The target was a DNA-binding protein from Enterobacterales.

Target sequence: MSKSVGIRTELLAQMAGVSEAELVHALKTTGEILGIKIPSPLPQKYNARTRNFDFLEGKAFADKVAAVQAATTRKK

Starting antibody Fv, with each chain numbered sequentially: VH: EVQLVESGGGLVQPGGSLRLSCAASGFTYSNVYDSWVRQAPGKGLEWVASIIPKYGATDYADSVKGRFTISADTSKNTAYLQMNSLRAEDTAVYYCARLVLGETPRELWGQGTLVTVSS VL: DIQMTQSPSSLSASVGDRVTITCRASQDISEYLAWYQQKPGKAPKLLIYSADDLQSGVPSRFSGSGSGTDFTLTISSLQPEDFATYYCQQLFNMRMTFGQGTKVEIK

All structures and binding changes described here came from a model's assessment of each variant's interface, and none was measured.

## Variant 1

VH I52V with VL D28R, Y32P and R95M sharply decreased predicted affinity relative to the starting design. The variant could not be placed reliably on the target. In the starting design, VL Y32 in CDR-L1 lay against target K3 through G6 and L42 and hydrogen-bonded to target D54. Proline offers neither the broad ring nor the hydroxyl, a plausible cause, although shortening VH I52 beside target F55 may also have mattered.

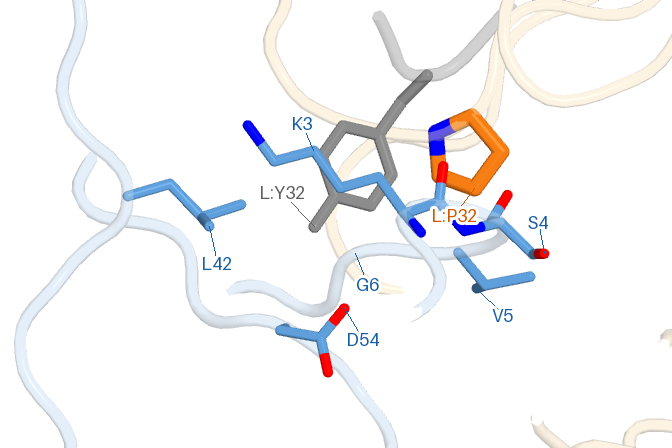
VL Y32P overlaid on the earlier pose near target K3–G6, L42 and D54, with the old side chain gray, the new one orange and target residues blue. These views use one predicted model apiece and draw its polar contacts as dashes; a bond that most other predictions lack is treated as absent in the text.

## Variant 2

The predicted effect of VH Y55F and VL Y32D was strongly negative, and the binding pose was uncertain. VH Y55 in CDR-H2 had rested against target M15 and K59 and hydrogen-bonded to D63, a bond phenylalanine cannot make. Aspartate at VL 32 would replace an aromatic surface with a negative charge near target D54.

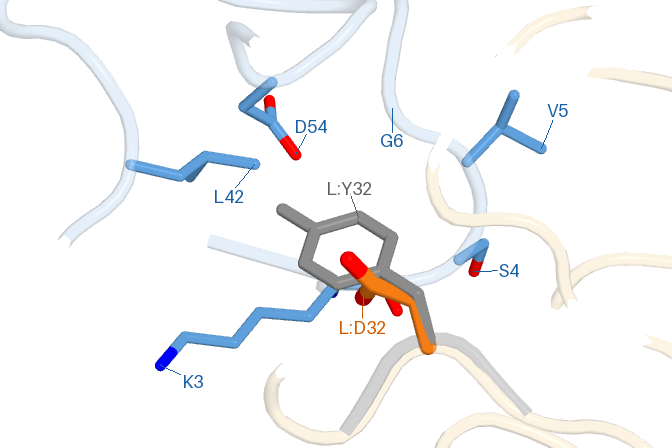
VL Y32D overlaid on the earlier pose beside target K3–G6, L42 and D54.

## Variant 3

VH N31E with VL E31D, Y49N and L91I left predicted affinity essentially unchanged. VH E31 gained a salt bridge to target K59, while the shorter VL D31 touched target K3 without the former salt bridge. VL I91 lost side-chain contact with target V5 but kept the backbone hydrogen bond to G6. Gains and losses may have cancelled, and the starting design remained the current lead.

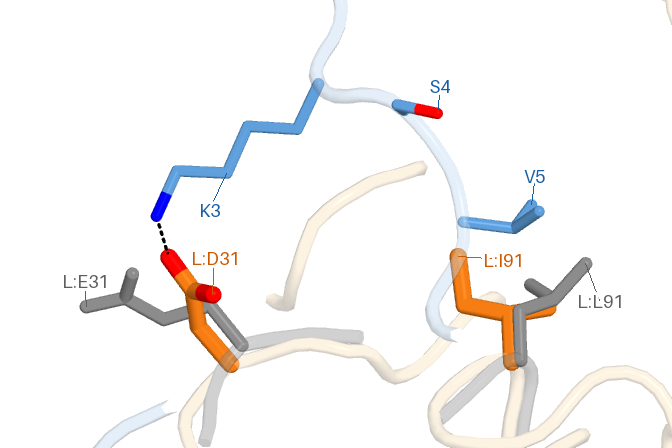
VL L91I and E31D beside target K3, S4 and V5.

## Variant 4

Combining VH Y33R and L101I with VL S30R and Y32K ranked far worse, with no dependable pose. VH Y33 had contacted target V5, and VH L101 had met target F55 and L56. Replacing both tyrosines with flexible cations probably suited this largely nonpolar surface poorly, and the added positive charge may have repelled target K3.

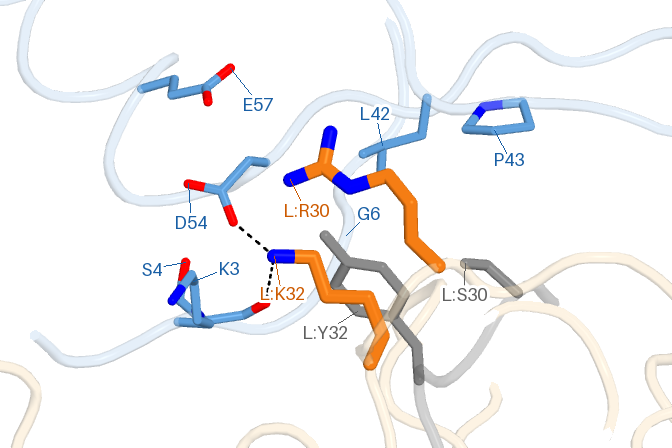
VL Y32K and S30R near target K3, S4, L42, P43 and D54.

## Variant 5

Predicted affinity fell steeply with VH Y33D and Y55H. The model found no convincing arrangement of the complex, although VL was untouched. Aspartate is a poor partner for target V5, and histidine offers less hydrophobic surface than tyrosine to target M15 and the aliphatic part of K59. Either edit could have been responsible.

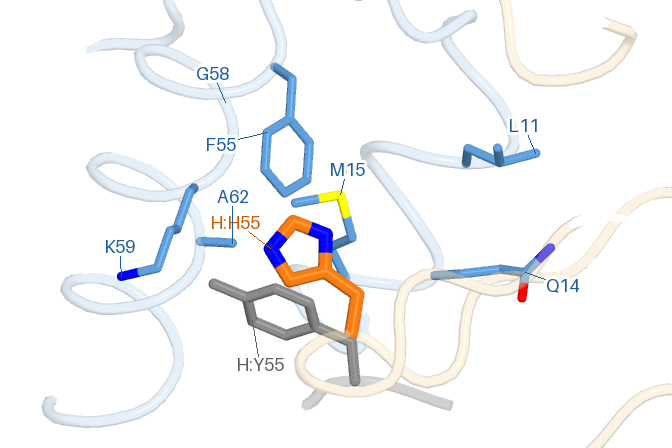
VH Y55H overlaid on the earlier pose near target Q14, M15, F55 and K59.

## Variant 6

VH G102S and VL N93D increased predicted affinity, and this variant became the current lead. Both CDR3 positions only grazed the target before and after, VH 102 near S2 and VL 93 near G6, R8 and N52. Aspartate could complement target R8, but the direct contacts did not explain the gain.

Elsewhere, VH Y55 gained contact with target F55 and a backbone hydrogen bond to Q14, and VH A57 reached target L11. The links from VH K54 and Y55 to target D63 disappeared, as did the salt bridge from VH D59 to target R8, suggesting that these were dispensable.

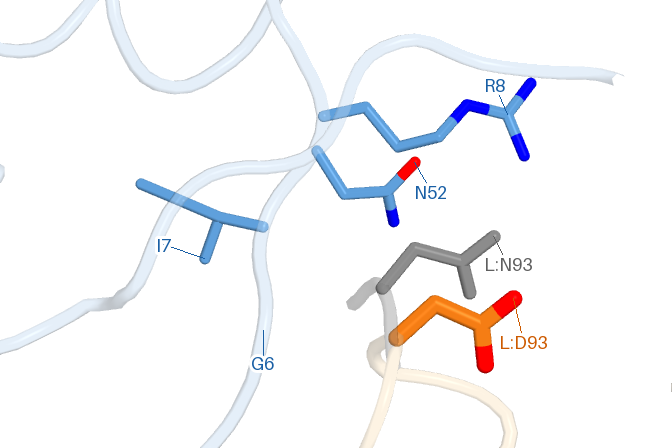
VL N93D near target G6, I7, R8 and N52.

## Variant 7

VH Y55D and VL D28S were predicted to destabilize the complex severely. No pose could be assigned with confidence. In the current lead, VH Y55 lay against target M15 and F55, which a small carboxylate would cover poorly. VL D28 hydrogen-bonded along the target's Q44–Y46 loop, and serine might have weakened that attachment as well.

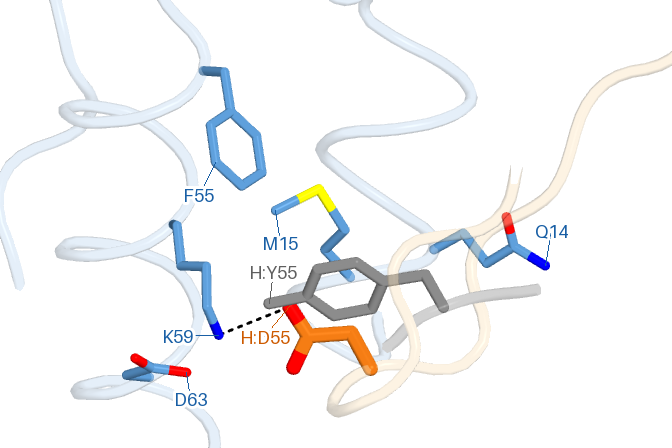
VH Y55D near target Q14, M15, F55, K59 and D63.

## Variant 8

VH N31D and K54R with VL D53T and F92Y ranked about level with the current lead. VH D31 formed a salt bridge to target K59, but VH R54 kept a positive charge near that same lysine. VL Y92 retained contact with target L42 and N52, lost Q44 and hydrogen-bonded to the P43 backbone. VL 53 stayed off the interface. The new polar bonds brought no net benefit, perhaps because others were lost, including the salt bridge from VH E107 to target K3.

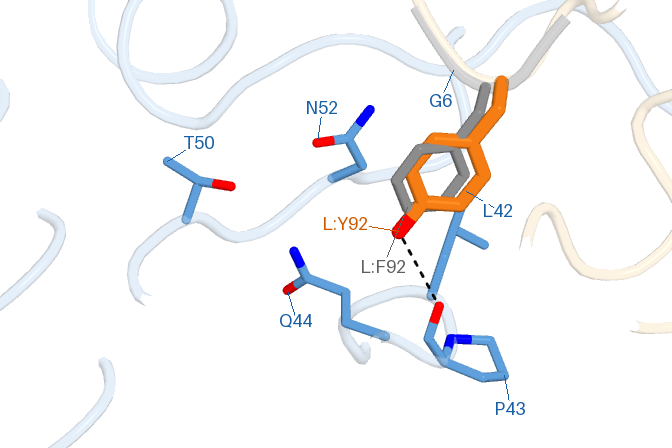
VL F92Y among target L42, P43, Q44 and N52.

## Variant 9

Editing CDR-L1 with VL Q27H, D28E, S30V and Y32N had a large negative predicted effect. VL H27 lost contact with target N47, and VL E28 no longer hydrogen-bonded to the Q44–Y46 loop. VL N32 merely brushed target S4, G6 and L42 and lost the bond to D54, while VL 30 remained marginal. Much of this CDR's hold on the target was gone, which probably accounted for the decline.

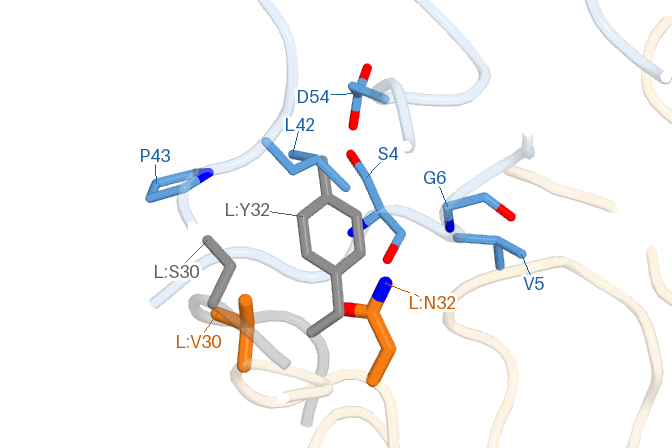
VL Y32N and S30V near target S4–G6, L42, P43 and D54.

## Variant 10

With VH P105I and VL Q27N, predicted affinity held steady. VH 105 in CDR-H3 only skimmed the target's N-terminal segment as either residue. VL N27 exchanged the glutamine's contact with target N47 for a hydrogen bond to its backbone, apparently an even trade between similar amides.

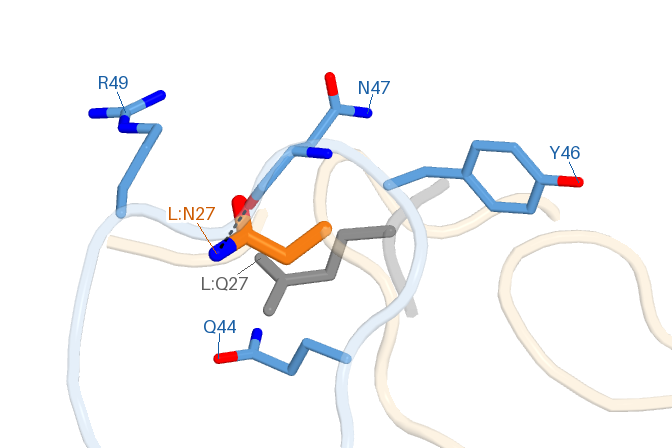
VL Q27N near target Q44, Y46, N47 and R49.

## Variant 11

Predicted affinity rose with VH N31D and VL S30N, and both edits were carried forward. VH D31 in CDR-H1 added a salt bridge to its existing contact with target K59. VL S30 had scarcely reached target P43, whereas the longer asparagine hydrogen-bonded to both the P43 backbone and target K3. Because an acid at VH 31 had brought no net gain in variants 3 and 8, VL N30 may have contributed more, but neither edit was tested alone.

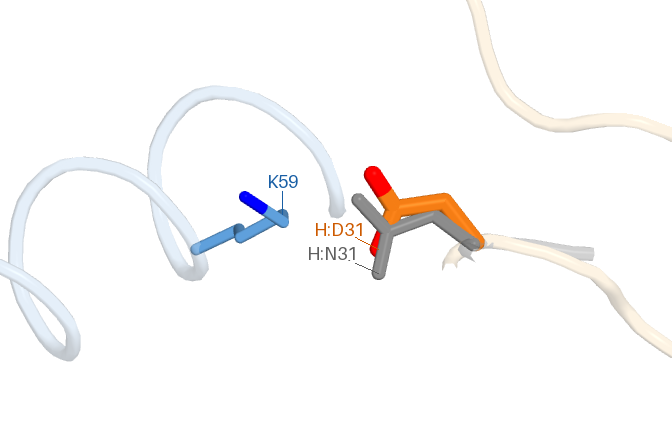
VH N31D beside target K59.

## Variant 12

The predicted effect of VH K54R and L99I was neutral. Arginine reproduced the lysine's situation in the current lead, forming a salt bridge to target D63 while lying near the like-charged K59. VH I99 in CDR-H3 made firmer contact with target V5 than leucine had, without an evident benefit.

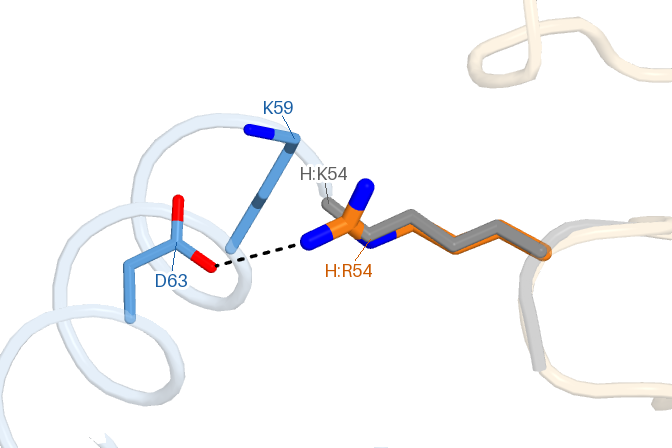
VH K54R near target K59 and D63.

## Variant 13

VH G56Y and E103Y with VL Y32T and F92L ranked much worse than the current lead. VL T32 retained only target S4 from the tyrosine's broad footprint. VL L92 gained a backbone hydrogen bond with target I7 but lost L42, so neither shortened side chain covered that leucine. The new tyrosines seemed to offer little compensation: VH Y56 hardly touched target Q14, and VH Y103 reached only target M1.

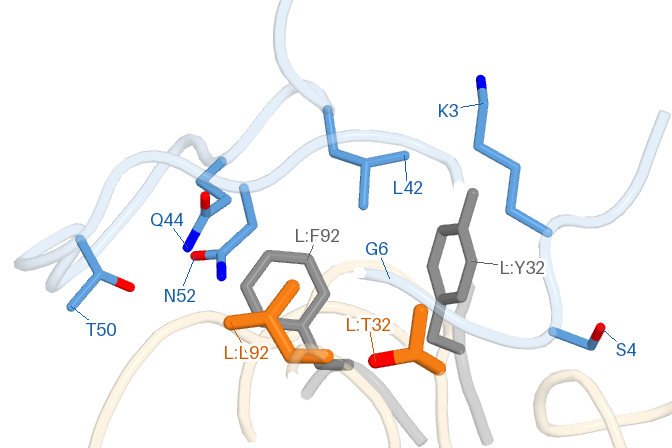
VL Y32T and F92L near target K3, S4, L42, Q44 and N52.

## Variant 14

VH V32Y, Y33L, L101I and R106E were together predicted to stabilize the complex, giving a new current lead. VH I101 kept contact with target V5 and F55 and added L56, while VH L33 largely withdrew from V5. VH 32 and 106 had no persistent target contact before or after, so any effect was presumably indirect. VH E103 also gained a hydrogen bond to the target S2 backbone. Better nonpolar fit at VH 101 was a possible explanation, although the edits were not separated.

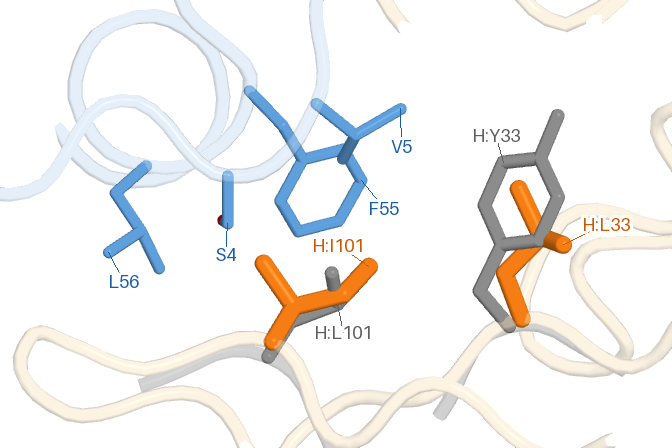
VH L101I and Y33L near target S4, V5, F55 and L56.

## Variant 15

A large decrease in predicted affinity followed VH I52W with VL N30E, Y32N and F92Y. The pose was unresolved. VL Y32N again removed the central ring, and glutamate at VL 30 could not donate asparagine's hydrogen bond to the target P43 backbone. Tryptophan at VH 52 might also have crowded target F55. VL F92Y was a less likely cause, having been tolerated in variant 8.

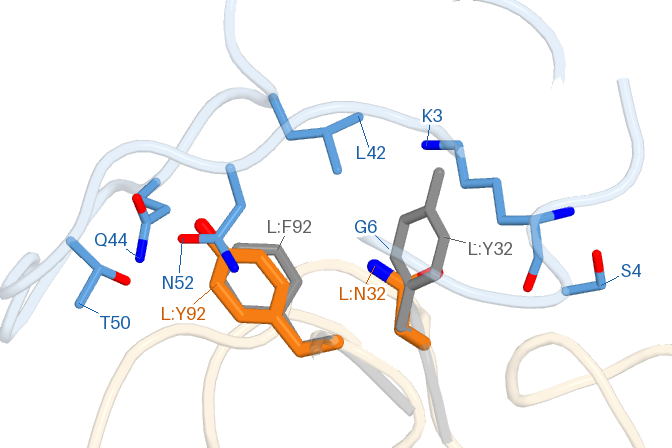
VL Y32N and F92Y overlaid on the earlier pose near target K3, L42, Q44 and N52.

## Variant 16

VH D31N and I52F produced no appreciable change in predicted affinity. VH N31 still touched target F55 and K59 but lost the salt bridge. VH F52 kept contact with target F55 and extended to I7 and L11, indicating room for a phenyl ring in this hydrophobic patch. The changes may have offset each other, or both may have been minor.

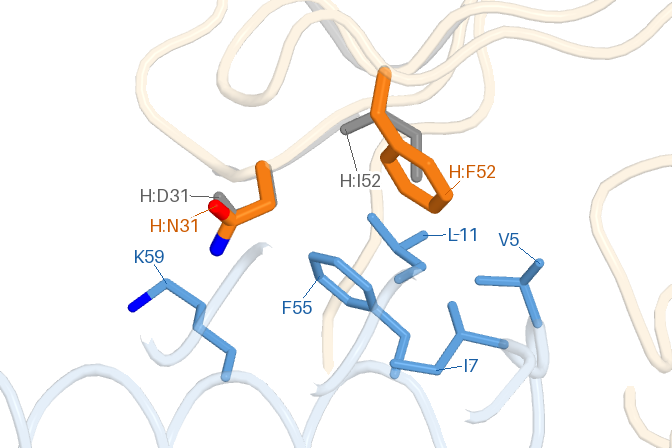
VH I52F and D31N near target V5, I7, L11, F55 and K59.

## Variant 17

Predicted affinity fell with VH I52F and K54E plus VL E31G and Y32T. VH F52 contacted target V5, I7, L11 and F55. VH E54 removed the like-charge pairing with target K59 but formed no lasting contact. VL G31 and T32 both disengaged, giving up the salt bridge to target K3 and all the tyrosine's interactions. These VL losses probably outweighed the wider hydrophobic contact in VH.

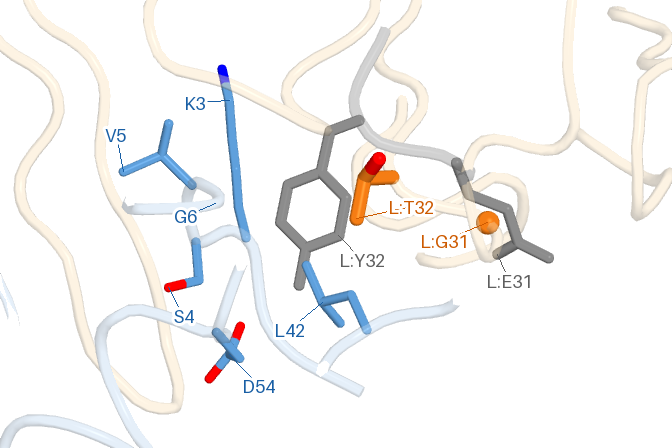
VL Y32T and E31G near target K3–G6, L42 and D54.

## Variant 18

VH K54R and VL E31A ranked on a par with the current lead. VH R54 made only glancing contact with target K59, and VL A31 lost the salt bridge to target K3. That bridge therefore appeared expendable, pointing to VL Y32T as the costlier VL edit in variant 17.

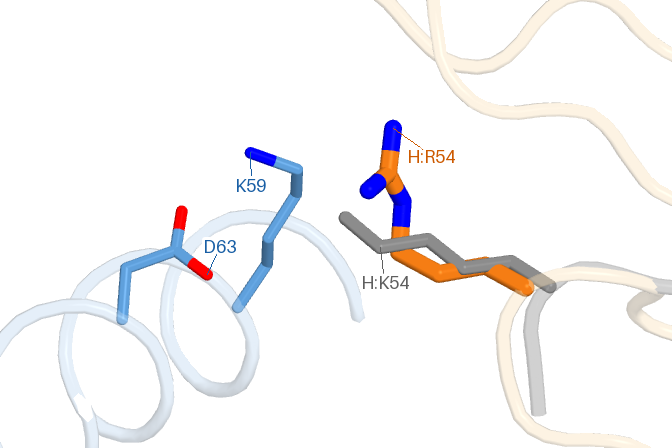
VH K54R beside target K59 and D63.

## Final design

Variant 14 was the best design overall, ranking far better than the start with a confidently predicted interface. It carried VH N31D, V32Y, Y33L, L101I, G102S and R106E, and VL S30N and N93D. In its modelled complex, VL D93 formed a salt bridge with target R8.

Final sequence: VH: EVQLVESGGGLVQPGGSLRLSCAASGFTYSDYLDSWVRQAPGKGLEWVASIIPKYGATDYADSVKGRFTISADTSKNTAYLQMNSLRAEDTAVYYCARLVISETPEELWGQGTLVTVSS VL: DIQMTQSPSSLSASVGDRVTITCRASQDINEYLAWYQQKPGKAPKLLIYSADDLQSGVPSRFSGSGSGTDFTLTISSLQPEDFATYYCQQLFDMRMTFGQGTKVEIK

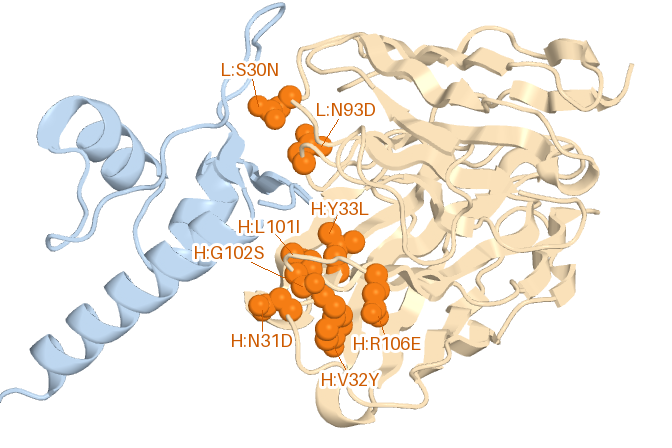
The final complex, with the target pale blue, the binder pale orange and side chains differing from the start shown as orange spheres.

The predictions most consistently favored tyrosine at VL 32, covering target K3–G6 and L42 and hydrogen-bonding to D54. Every variant replacing it ranked lower, though each carried other edits. With the same caveat, they favored keeping VH Y55 against target M15 and F55, and VL D28 along the Q44–Y46 loop.

Around target V5, L11, F55 and L56, the favored side chains were hydrophobic: isoleucine or phenylalanine at VH 52, and isoleucine at VH 101. Phenylalanine or tyrosine at VL 92 maintained contact with target L42. At the polar margins, improved designs carried VL N30 between target K3 and P43, VL D93 near R8 and VH D31 near K59, although individual salt bridges often came and went with little predicted effect.

Above all, the predictions favored avoiding small or charged replacements for VL Y32 and VH Y55, and charged residues at VH 33 beside target V5.